Stepwise mutation of a minibinder against a bacterial 5-formyltetrahydrofolate cyclo-ligase

The target was a bacterial 5-formyltetrahydrofolate cyclo-ligase, an enzyme of folate metabolism. The site spanned helices, loops and strands, and presented a mixture of hydrophobic and charged side chains. All structures and binding effects described here were computed, and confirming them would take experiments.

Target sequence: MSSKQTLREEAIRFRNSIDPFSEDVDLVVSEFFECLCPQAGQVVALYWPKGKEFDTGPLIEALLRNRVSCALPVMQKDSKELRFVRWDESIPLIAGPFGIMQPEINRDSVWVEPDIVVVPMLAFDRQGHRLGYGGGYYDATLAALRARKPVQAVAIGYSTQAVLFNLPSEPHDQKMDWVITPNRVQRHT

Starting binder sequence: MKRSAKEQLALPLFRHAVERYLYRKGVDPEEREAIALELFEELSEREVEEMIRNPRAVREYFRRR

In silico complex, binder last:
């Protein structure tokens, strides 16, 4: 087992032990709006939380209420690049690969390229690197999107997921533009 | 088994509202989760929506117990 994989397993156990209400997690929503200033006409892509991932529900609801377009990721066969479908309460979610919920796809689905991508994380450092689950999906996705248009990557999570050391990084790892937690906001570009 | 899209967003919002209340009452995380999920299935859509929008509705529900 690699040292990076060992670090992921430890970070998962730690994240799973966090009481989601031990911090004022609603501050993430207000901080997101203050910092990213999402506008009607922009698209914000967000993950649908699995297990103990930081709950994006309140942020999704706030975006929809403010008429900002939301999109959810859809896994592609034979590619780590996620694609995104515009989503609101009228579009059913179905179980996708690895038990991750994704929009039901049909001829009316609206495929979009997001302006802002909210990314799940296990840990983050002061440099804007995040520790992900190891599949490389968001790194591949951000690389592809950033090659085509300006895109802001935003990691959200609990303040206690911060690490004091530099996370190991590889050449294809994508840095976050923002890390938003209840206790602080980090900007990296 | 597929839920309506409205129910799918309603669930995390309802859990957020109810579990936050139960956290303040000292209920353990696993017990909070179980209670919120059970209530989501038991309550009407109207009751769920009211509890999502109004913390007082959450408090009144549990006070009557």
């Amino acid at each position: 087992m690699s040292s990076k994989q060992t670090l992921r397993e430890e970070a998962i156990r730690f994240r799973n032990s966090i009481d989601p209400f031990s911090e004022d997690v609603d501050l993430v929503v207000s901080e997101f709006f203050e910092c990213l200033c999402p506008q009607a006409g922009q698209v914000v892509a967000l993950y649908w939380p699995k297990g103990k991932e930081f709950d994006t529900g309140p942020l999704i609801e706030a975006l929809l209420r403010n008429r900002v377009s939301c999109a959810l990721p859809v896994m592609q066969k034979d590619s780590k690049e996620l694609r995104f479908v515009r989503w609101d309460e009228s579009i059913p979610l179905i179980a996708g690969p690895f038990g991750i919920m994704q929009p039901e796809i049909n001829r009316d689905s609206v495929w979009v390229e997001p302006d802002i991508v909210v990314v799940p994380m296990l840990a983050f450092d002061r440099q804007g690197h995040r520790l992900g689950y190891g599949g490389g999906y968001y790194d591949a996705t951000l690389a592809a999107l950033r090659a085509r248009k300006p895109v802001q990557a935003v990691a959200i999570g609990y303040s206690t997921q911060a690490v004091l050391f530099n996370l190991p990084s590889e050449p294809h790892d994508q840095k976050m533009d923002w890390v938003i937690t209840p206790n602080r906001v980090q900007r990296h570009t | 088994m597929k839920r309506s899209a409205k129910e799918q967003l309603a669930l995390p919002l309802f859990r957020h509202a109810v579990e936050r209340y139960l956290y303040r009452k000292g209920v353990d995380p696993e017990e909070r989760e179980a209670i919120a999920l059970e209530l989501f299935e038991e309550l009407s859509e109207r009751e769920v929506e009211e509890m999502i929008r109004n913390p007082r509705a959450v408090r009144e529900y549990f006070r009557r117990r």

The 65-residue binder met the target mainly through its first helix. Binder A5, K6 and Q8 lay along the target segment from E89 to L93, and binder L9, P12 and L13 covered the surface around target W48, P58 and I60. Further along, binder H16, E19, R20 and Y23 gathered around target F21, while R32 reached from the second helix to target D19. Each trial made one mutation in the current lead, meaning the best design at that point, and was judged against it.

In trial 1, introducing Q to E at position 8 greatly decreased the binder's predicted affinity. The glutamine, in the first helix, had rested against target L93 and formed a hydrogen bond to its backbone. The variant could not be placed reliably on the target, so its contacts were unknown. Glutamate has a similar shape but lacks the amide hydrogen bond donor, and its charge may have been unwelcome beside the target backbone. Q8 was retained.

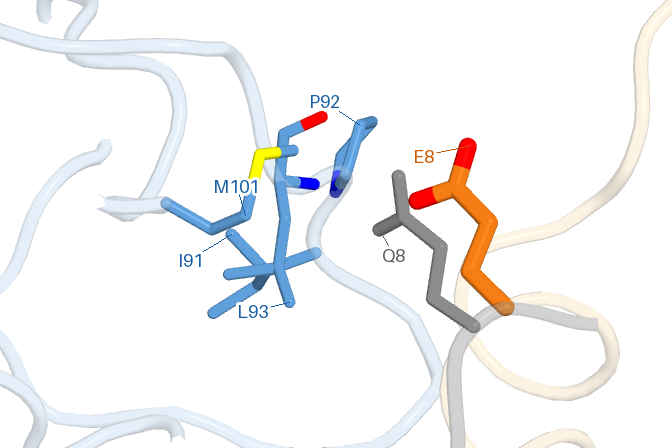
Q to E at position 8, overlaid on the earlier pose near target I91, P92, L93 and M101, with the old side chain gray, the new one orange and target residues blue. Each close-up shows one of several predicted models, with close polar atoms joined by dashes; the description keeps to bonds found in a majority of the models.

In trial 2, the variant with P to R at position 29 was predicted to bind more strongly. The proline, in the second helix, had only grazed target D19. Arginine formed hydrogen bonds to the backbone of target N16 and I18 and lay against P20 and K52. The reach and donor groups of its side chain apparently outweighed both the nearby positive charge of target K52 and the loss of contact between binder Y23 and target S22. This variant became the current lead.

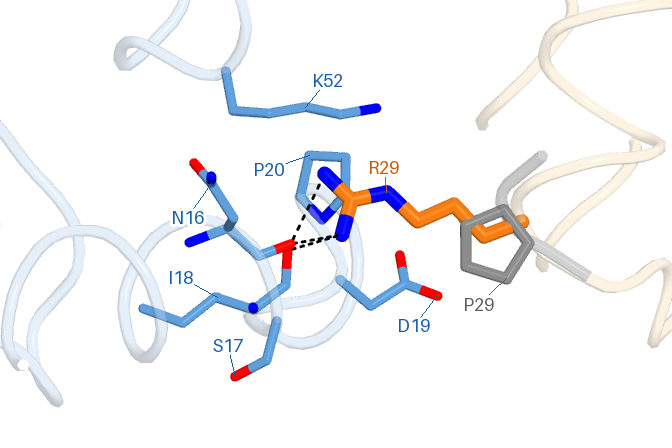
P to R at position 29, with the target stretch from N16 to P20 and target K52.

In trial 3, L to N at position 9 was expected to weaken binding severely. Leucine had projected from the first helix into a hydrophobic patch formed by target W48, I60 and W87. With asparagine, no dependable binding arrangement emerged. A small polar amide would plausibly cover this patch poorly and give up its hydrogen bonds to water for little in return. The mutation was discarded.

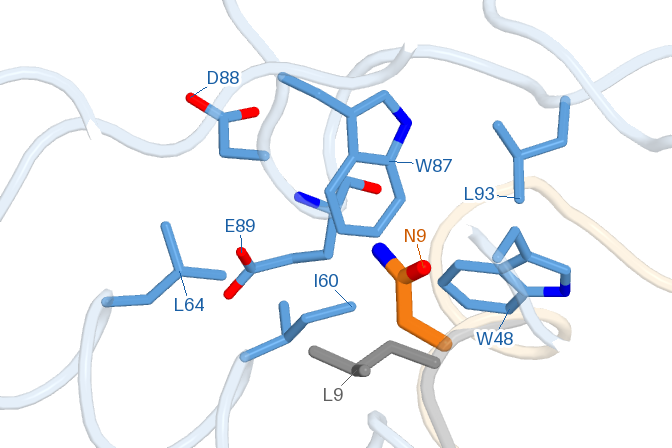
L to N at position 9, superimposed on the earlier pose among target W48, I60, L64 and W87.

In trial 4, L to F at position 9 beat the current lead on predicted binding by a wide margin. Phenylalanine kept the contacts with target W48, I60 and W87 and extended to E61, L64 and E89, although binder A5 lost its contact with target E89. The larger aromatic side chain appeared to fill the tryptophan-lined patch more completely than leucine had. F9 was carried forward together with R29.

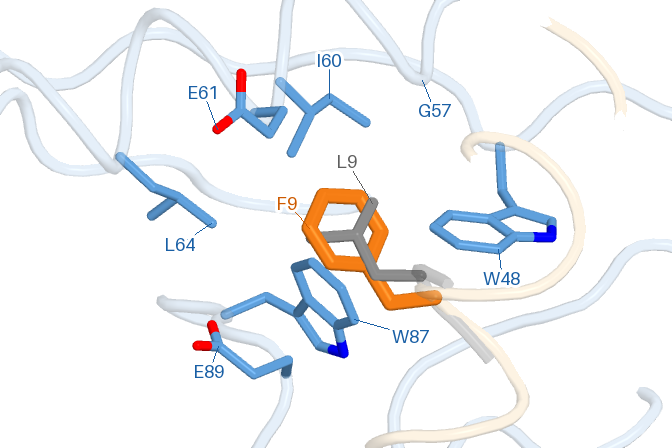
L to F at position 9, with target W48, I60, E61, L64, W87 and E89.

In trial 5, the model output for R to W at position 20 was heavily impaired binding. This first-helix arginine had leaned on target F21 and formed a salt bridge with target D26. The tryptophan variant had no trustworthy placement. A rigid, bulky indole was presumably unable to reproduce the flexible polar reach toward the aspartate, even with an aromatic neighbor available. R20 stayed.

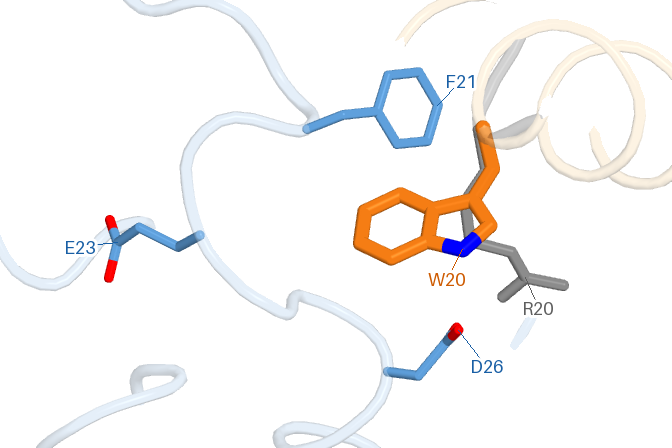
R to W at position 20, overlaid on the earlier pose beside target F21, E23 and D26.

In trial 6, introducing Q to L at position 8 sharply decreased computed affinity and left the binder's position uncertain. Leucine could in principle have kept a nonpolar contact with target L93, but its side chain could not replace the hydrogen bond to that residue's backbone. Together with the glutamate result, this suggested that a hydrogen bond donor mattered here in this lead. The mutation was not kept.

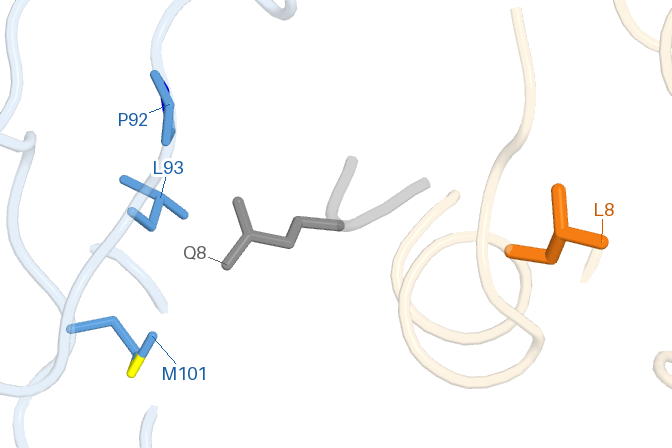
Q to L at position 8, superimposed on the earlier pose near target P92, L93 and M101.

In trial 7, the variant with H to R at position 16 was predicted to bind far less strongly. Histidine, midway along the first helix, had touched target F21 and P58 while forming a hydrogen bond to D26. Arginine made a salt bridge with D26 and stayed against P58, but it left F21. Binder P12 also lost target W48, and binder R29 lost target P20. The compact ring may have fitted a space where the longer chain disturbed the seating of the binder, a cost the salt bridge did not repay. H16 was retained.

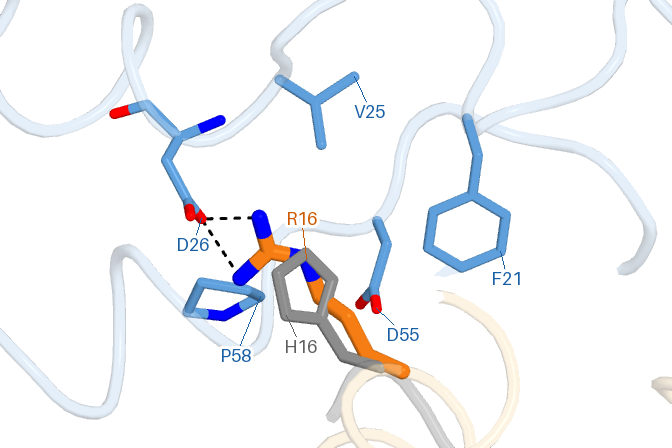
H to R at position 16, with target F21, V25, D26, D55 and P58.

In trial 8, R to Y at position 32 was expected to weaken binding greatly. Arginine had tied the second helix to target D19 through a salt bridge, which uncharged tyrosine cannot form. Loss of that pairing was a reasonable explanation, although the modelled complex was too uncertain to show what the tyrosine did. The current lead was unchanged.

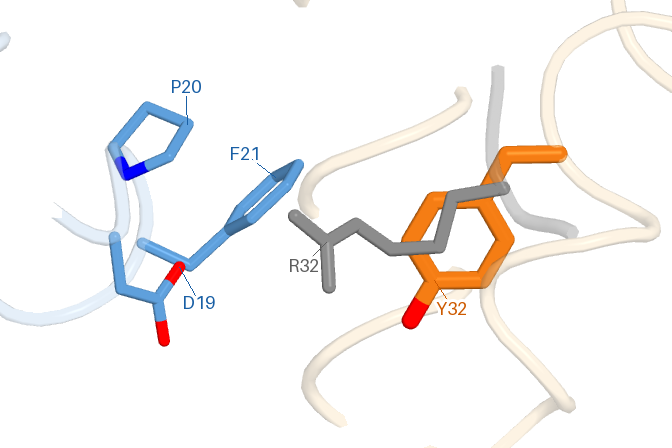
R to Y at position 32, with target D19, P20 and F21.

In trial 9, R to Q at position 32 lost heavily to the current lead on computed binding. Again, no reliable complex was obtained. Glutamine is polar and flexible, so the bulk of a ring could not account for both results at this position. The common factor seemed to be loss of the charge and reach that had paired arginine with target D19. R32 was kept.

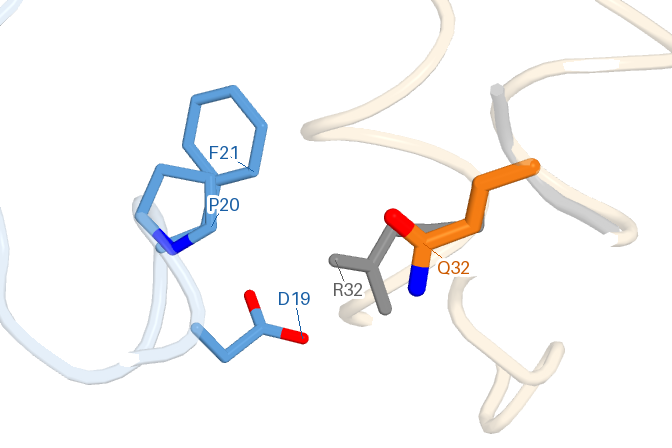
R to Q at position 32, beside target D19, P20 and F21.

In trial 10, the prediction for A to K at position 5 was much poorer binding. Alanine, near the start of the first helix, had sat against target S90, I91 and P92, whereas lysine touched only P92. The backbone hydrogen bond between binder K6 and target E89 disappeared, as did the contact of binder P12 with target W48. A small side chain probably let the helix approach this target loop closely. A5 remained.

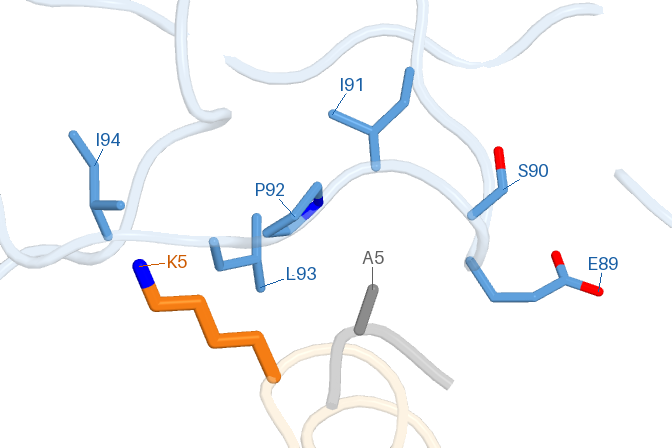
A to K at position 5, with the target segment from E89 to I94.

In trial 11, introducing P to R at position 12 increased predicted affinity. Proline had rested on target W48. Arginine instead lay against target P49, D55 and G57 and formed a salt bridge with D55. Nearby, binder K6 gained packing with target E89 and binder F9 with target G57, while binder A5 lost target S90 and I91 and binder Q8 lost its hydrogen bond to target L93. The new charge pair and packing plausibly outweighed those losses. R12 joined F9 and R29 in the current lead.

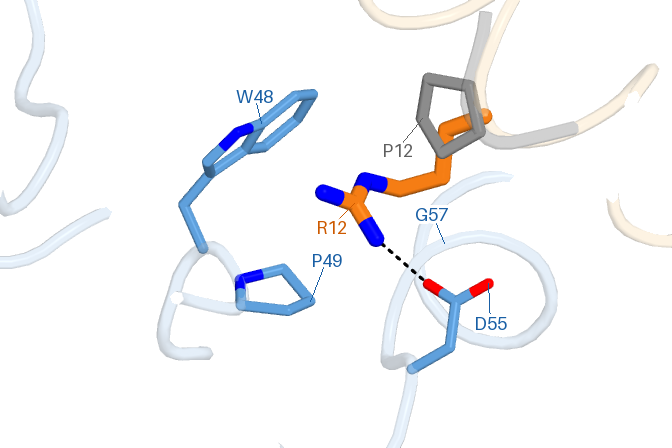
P to R at position 12, with target W48, P49, D55 and G57.

In trial 12, the variant with Q to R at position 8 was predicted to bind about as strongly as the current lead. The glutamine now made only glancing contact with target W48, L93 and M101, and arginine did the same. The earlier substitutions here had been made while the hydrogen bond to target L93 was present, so the position may have become more tolerant once that bond was gone. Q8 was left in place.

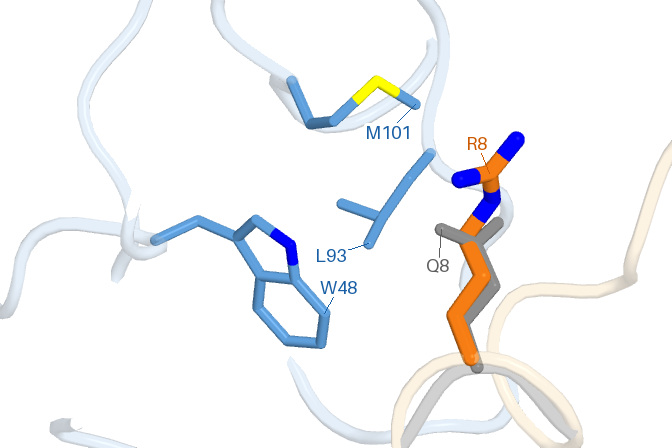
Q to R at position 8, near target W48, L93 and M101.

In trial 13, L to A at position 13 was expected to weaken binding substantially. Leucine had lain across G57, P58 and E61 on a target helix, and alanine made no persistent contact. Binder F9 lost target L64, and binder R12 lost its packing against target D55 and G57, although binder A5 gained target L93. The leucine therefore seemed both to cover the target helix and to help position its own neighbors. The mutation was discarded.

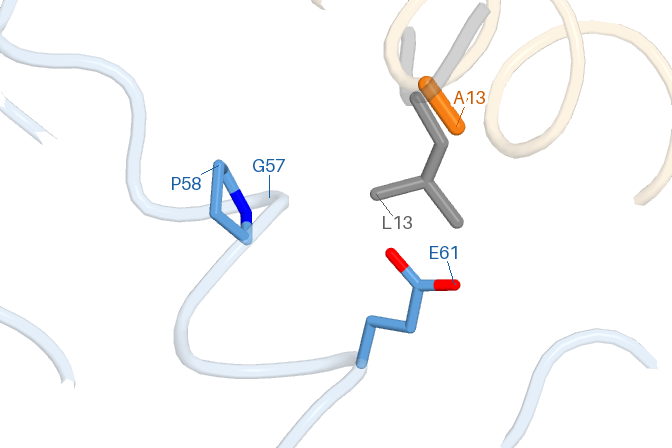
L to A at position 13, with target G57, P58 and E61.

In trial 14, R to A at position 12 lost to the current lead on predicted binding. Alanine only brushed target D55, giving up the salt bridge and the packing against target P49 and G57. Because alanine suits a helix well, this suggested that the arginine side chain contributed in its own right, beyond any benefit of removing proline from the first helix. R12 was retained.

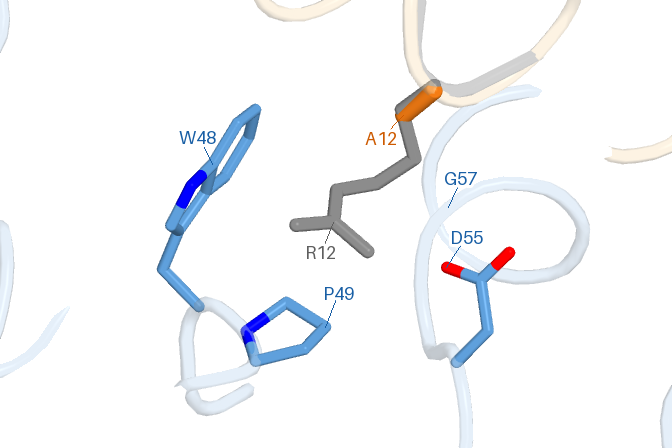
R to A at position 12, beside target W48, P49, D55 and G57.

In trial 15, the model output for E to A at position 19 was essentially unaltered binding. Both residues touched target F21 from the first helix, and the glutamate had formed no salt bridge or hydrogen bond with the target. Its carboxylate thus appeared dispensable at the interface. With no clear predicted gain, the current lead kept E19.

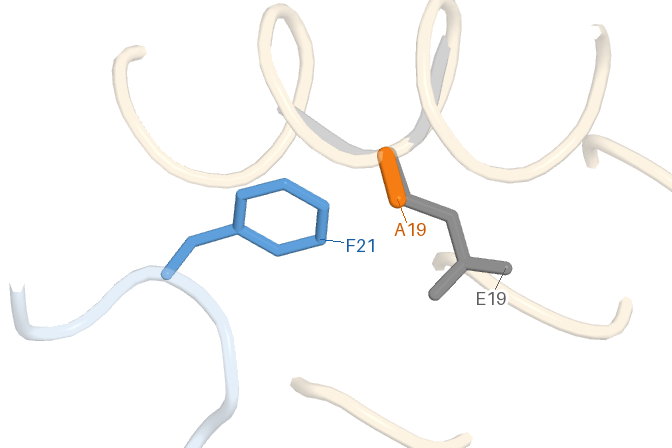
E to A at position 19, with target F21.

In trial 16, introducing L to M at position 13 decreased modelled affinity. Methionine preserved the contacts with target G57, P58 and E61, but binder F9 again lost target L64. The penalty was smaller than with alanine, consistent with a hydrophobic chain of similar size serving as a partial substitute. The branched, less flexible leucine may have held the neighboring packing more firmly, and it was kept.

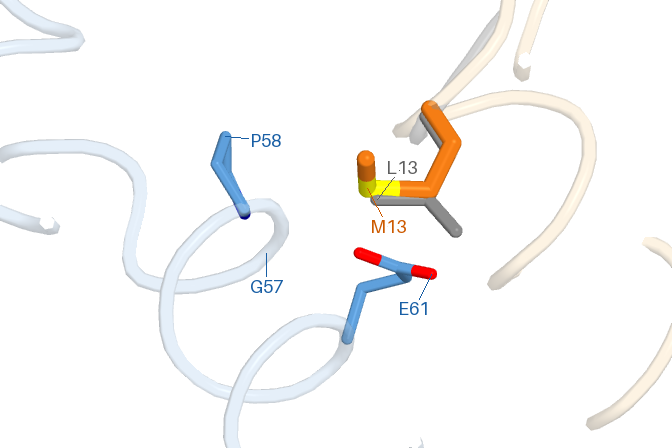
L to M at position 13, beside target G57, P58 and E61.

In trial 17, the variant with R to Q at position 20 was predicted to bind about as well as the current lead. Glutamine stayed against target F21 and replaced the salt bridge and packing at target D26 with a hydrogen bond. Read alongside the tryptophan result, this implied that a flexible polar partner for D26 was sufficient, with or without a positive charge. The current lead retained R20.

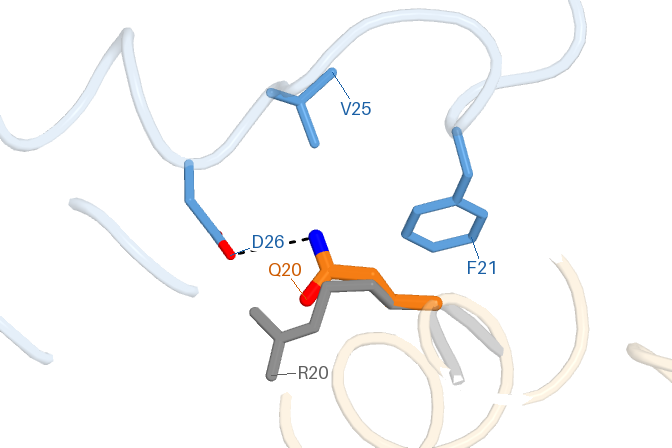
R to Q at position 20, with target F21, V25 and D26.

In trial 18, L to Y at position 13 was expected to weaken binding severely. Tyrosine touched target E61 and formed a hydrogen bond to it, but no longer covered G57 and P58. As with alanine, binder F9 lost target L64 and binder R12 lost packing against target D55 and G57. The ring was probably too large for this closely apposed surface, and the hydrogen bond did not compensate. L13 stayed.

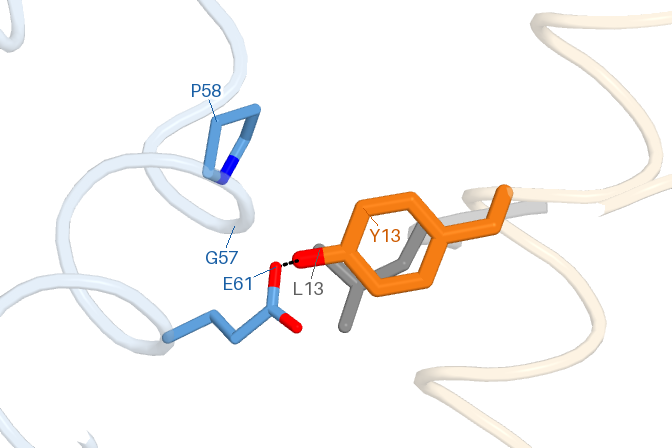
L to Y at position 13, near target G57, P58 and E61.

The best design overall was the lead from trial 11, which combined P to R at position 29, L to F at position 9 and P to R at position 12. It was predicted to bind far better than the starting design, and its interface was modelled with confidence.

Final binder sequence: MKRSAKEQFALRLFRHAVERYLYRKGVDREEREAIALELFEELSEREVEEMIRNPRAVREYFRRR

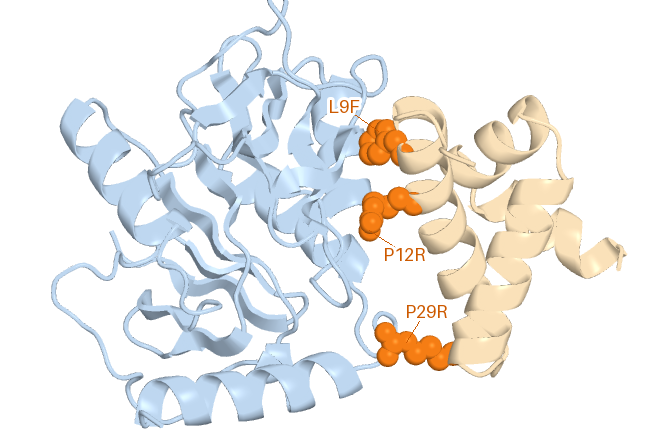
The whole final complex, with the target pale blue, the binder pale orange and the side chains that differ from the start (F9, R12 and R29) as orange spheres.

Taken together, the predictions favored a closely fitted hydrophobic center flanked by partners for the target's aspartates. At the center, they favored phenylalanine at binder position 9, against target W48, I60, L64 and W87, and leucine at position 13, over target G57 and P58. Around it, they favored arginine at position 12 for target D55, at position 32 for target D19 and at position 29 for the target backbone at I18. Target F21 and D26 were served by a compact histidine at position 16 and either arginine or glutamine at position 20, while a small alanine suited position 5 beside target P92. Position 19 tolerated alanine, and position 8 tolerated arginine once R12 was present.

The predictions argued against a small polar residue at position 9, a smaller, more flexible or bulkier residue at position 13, long basic side chains at positions 5 and 16, tryptophan at position 20, and uncharged residues at positions 12 and 32. They also disfavored glutamate or leucine at position 8 in designs where glutamine still formed its hydrogen bond to the backbone of target L93.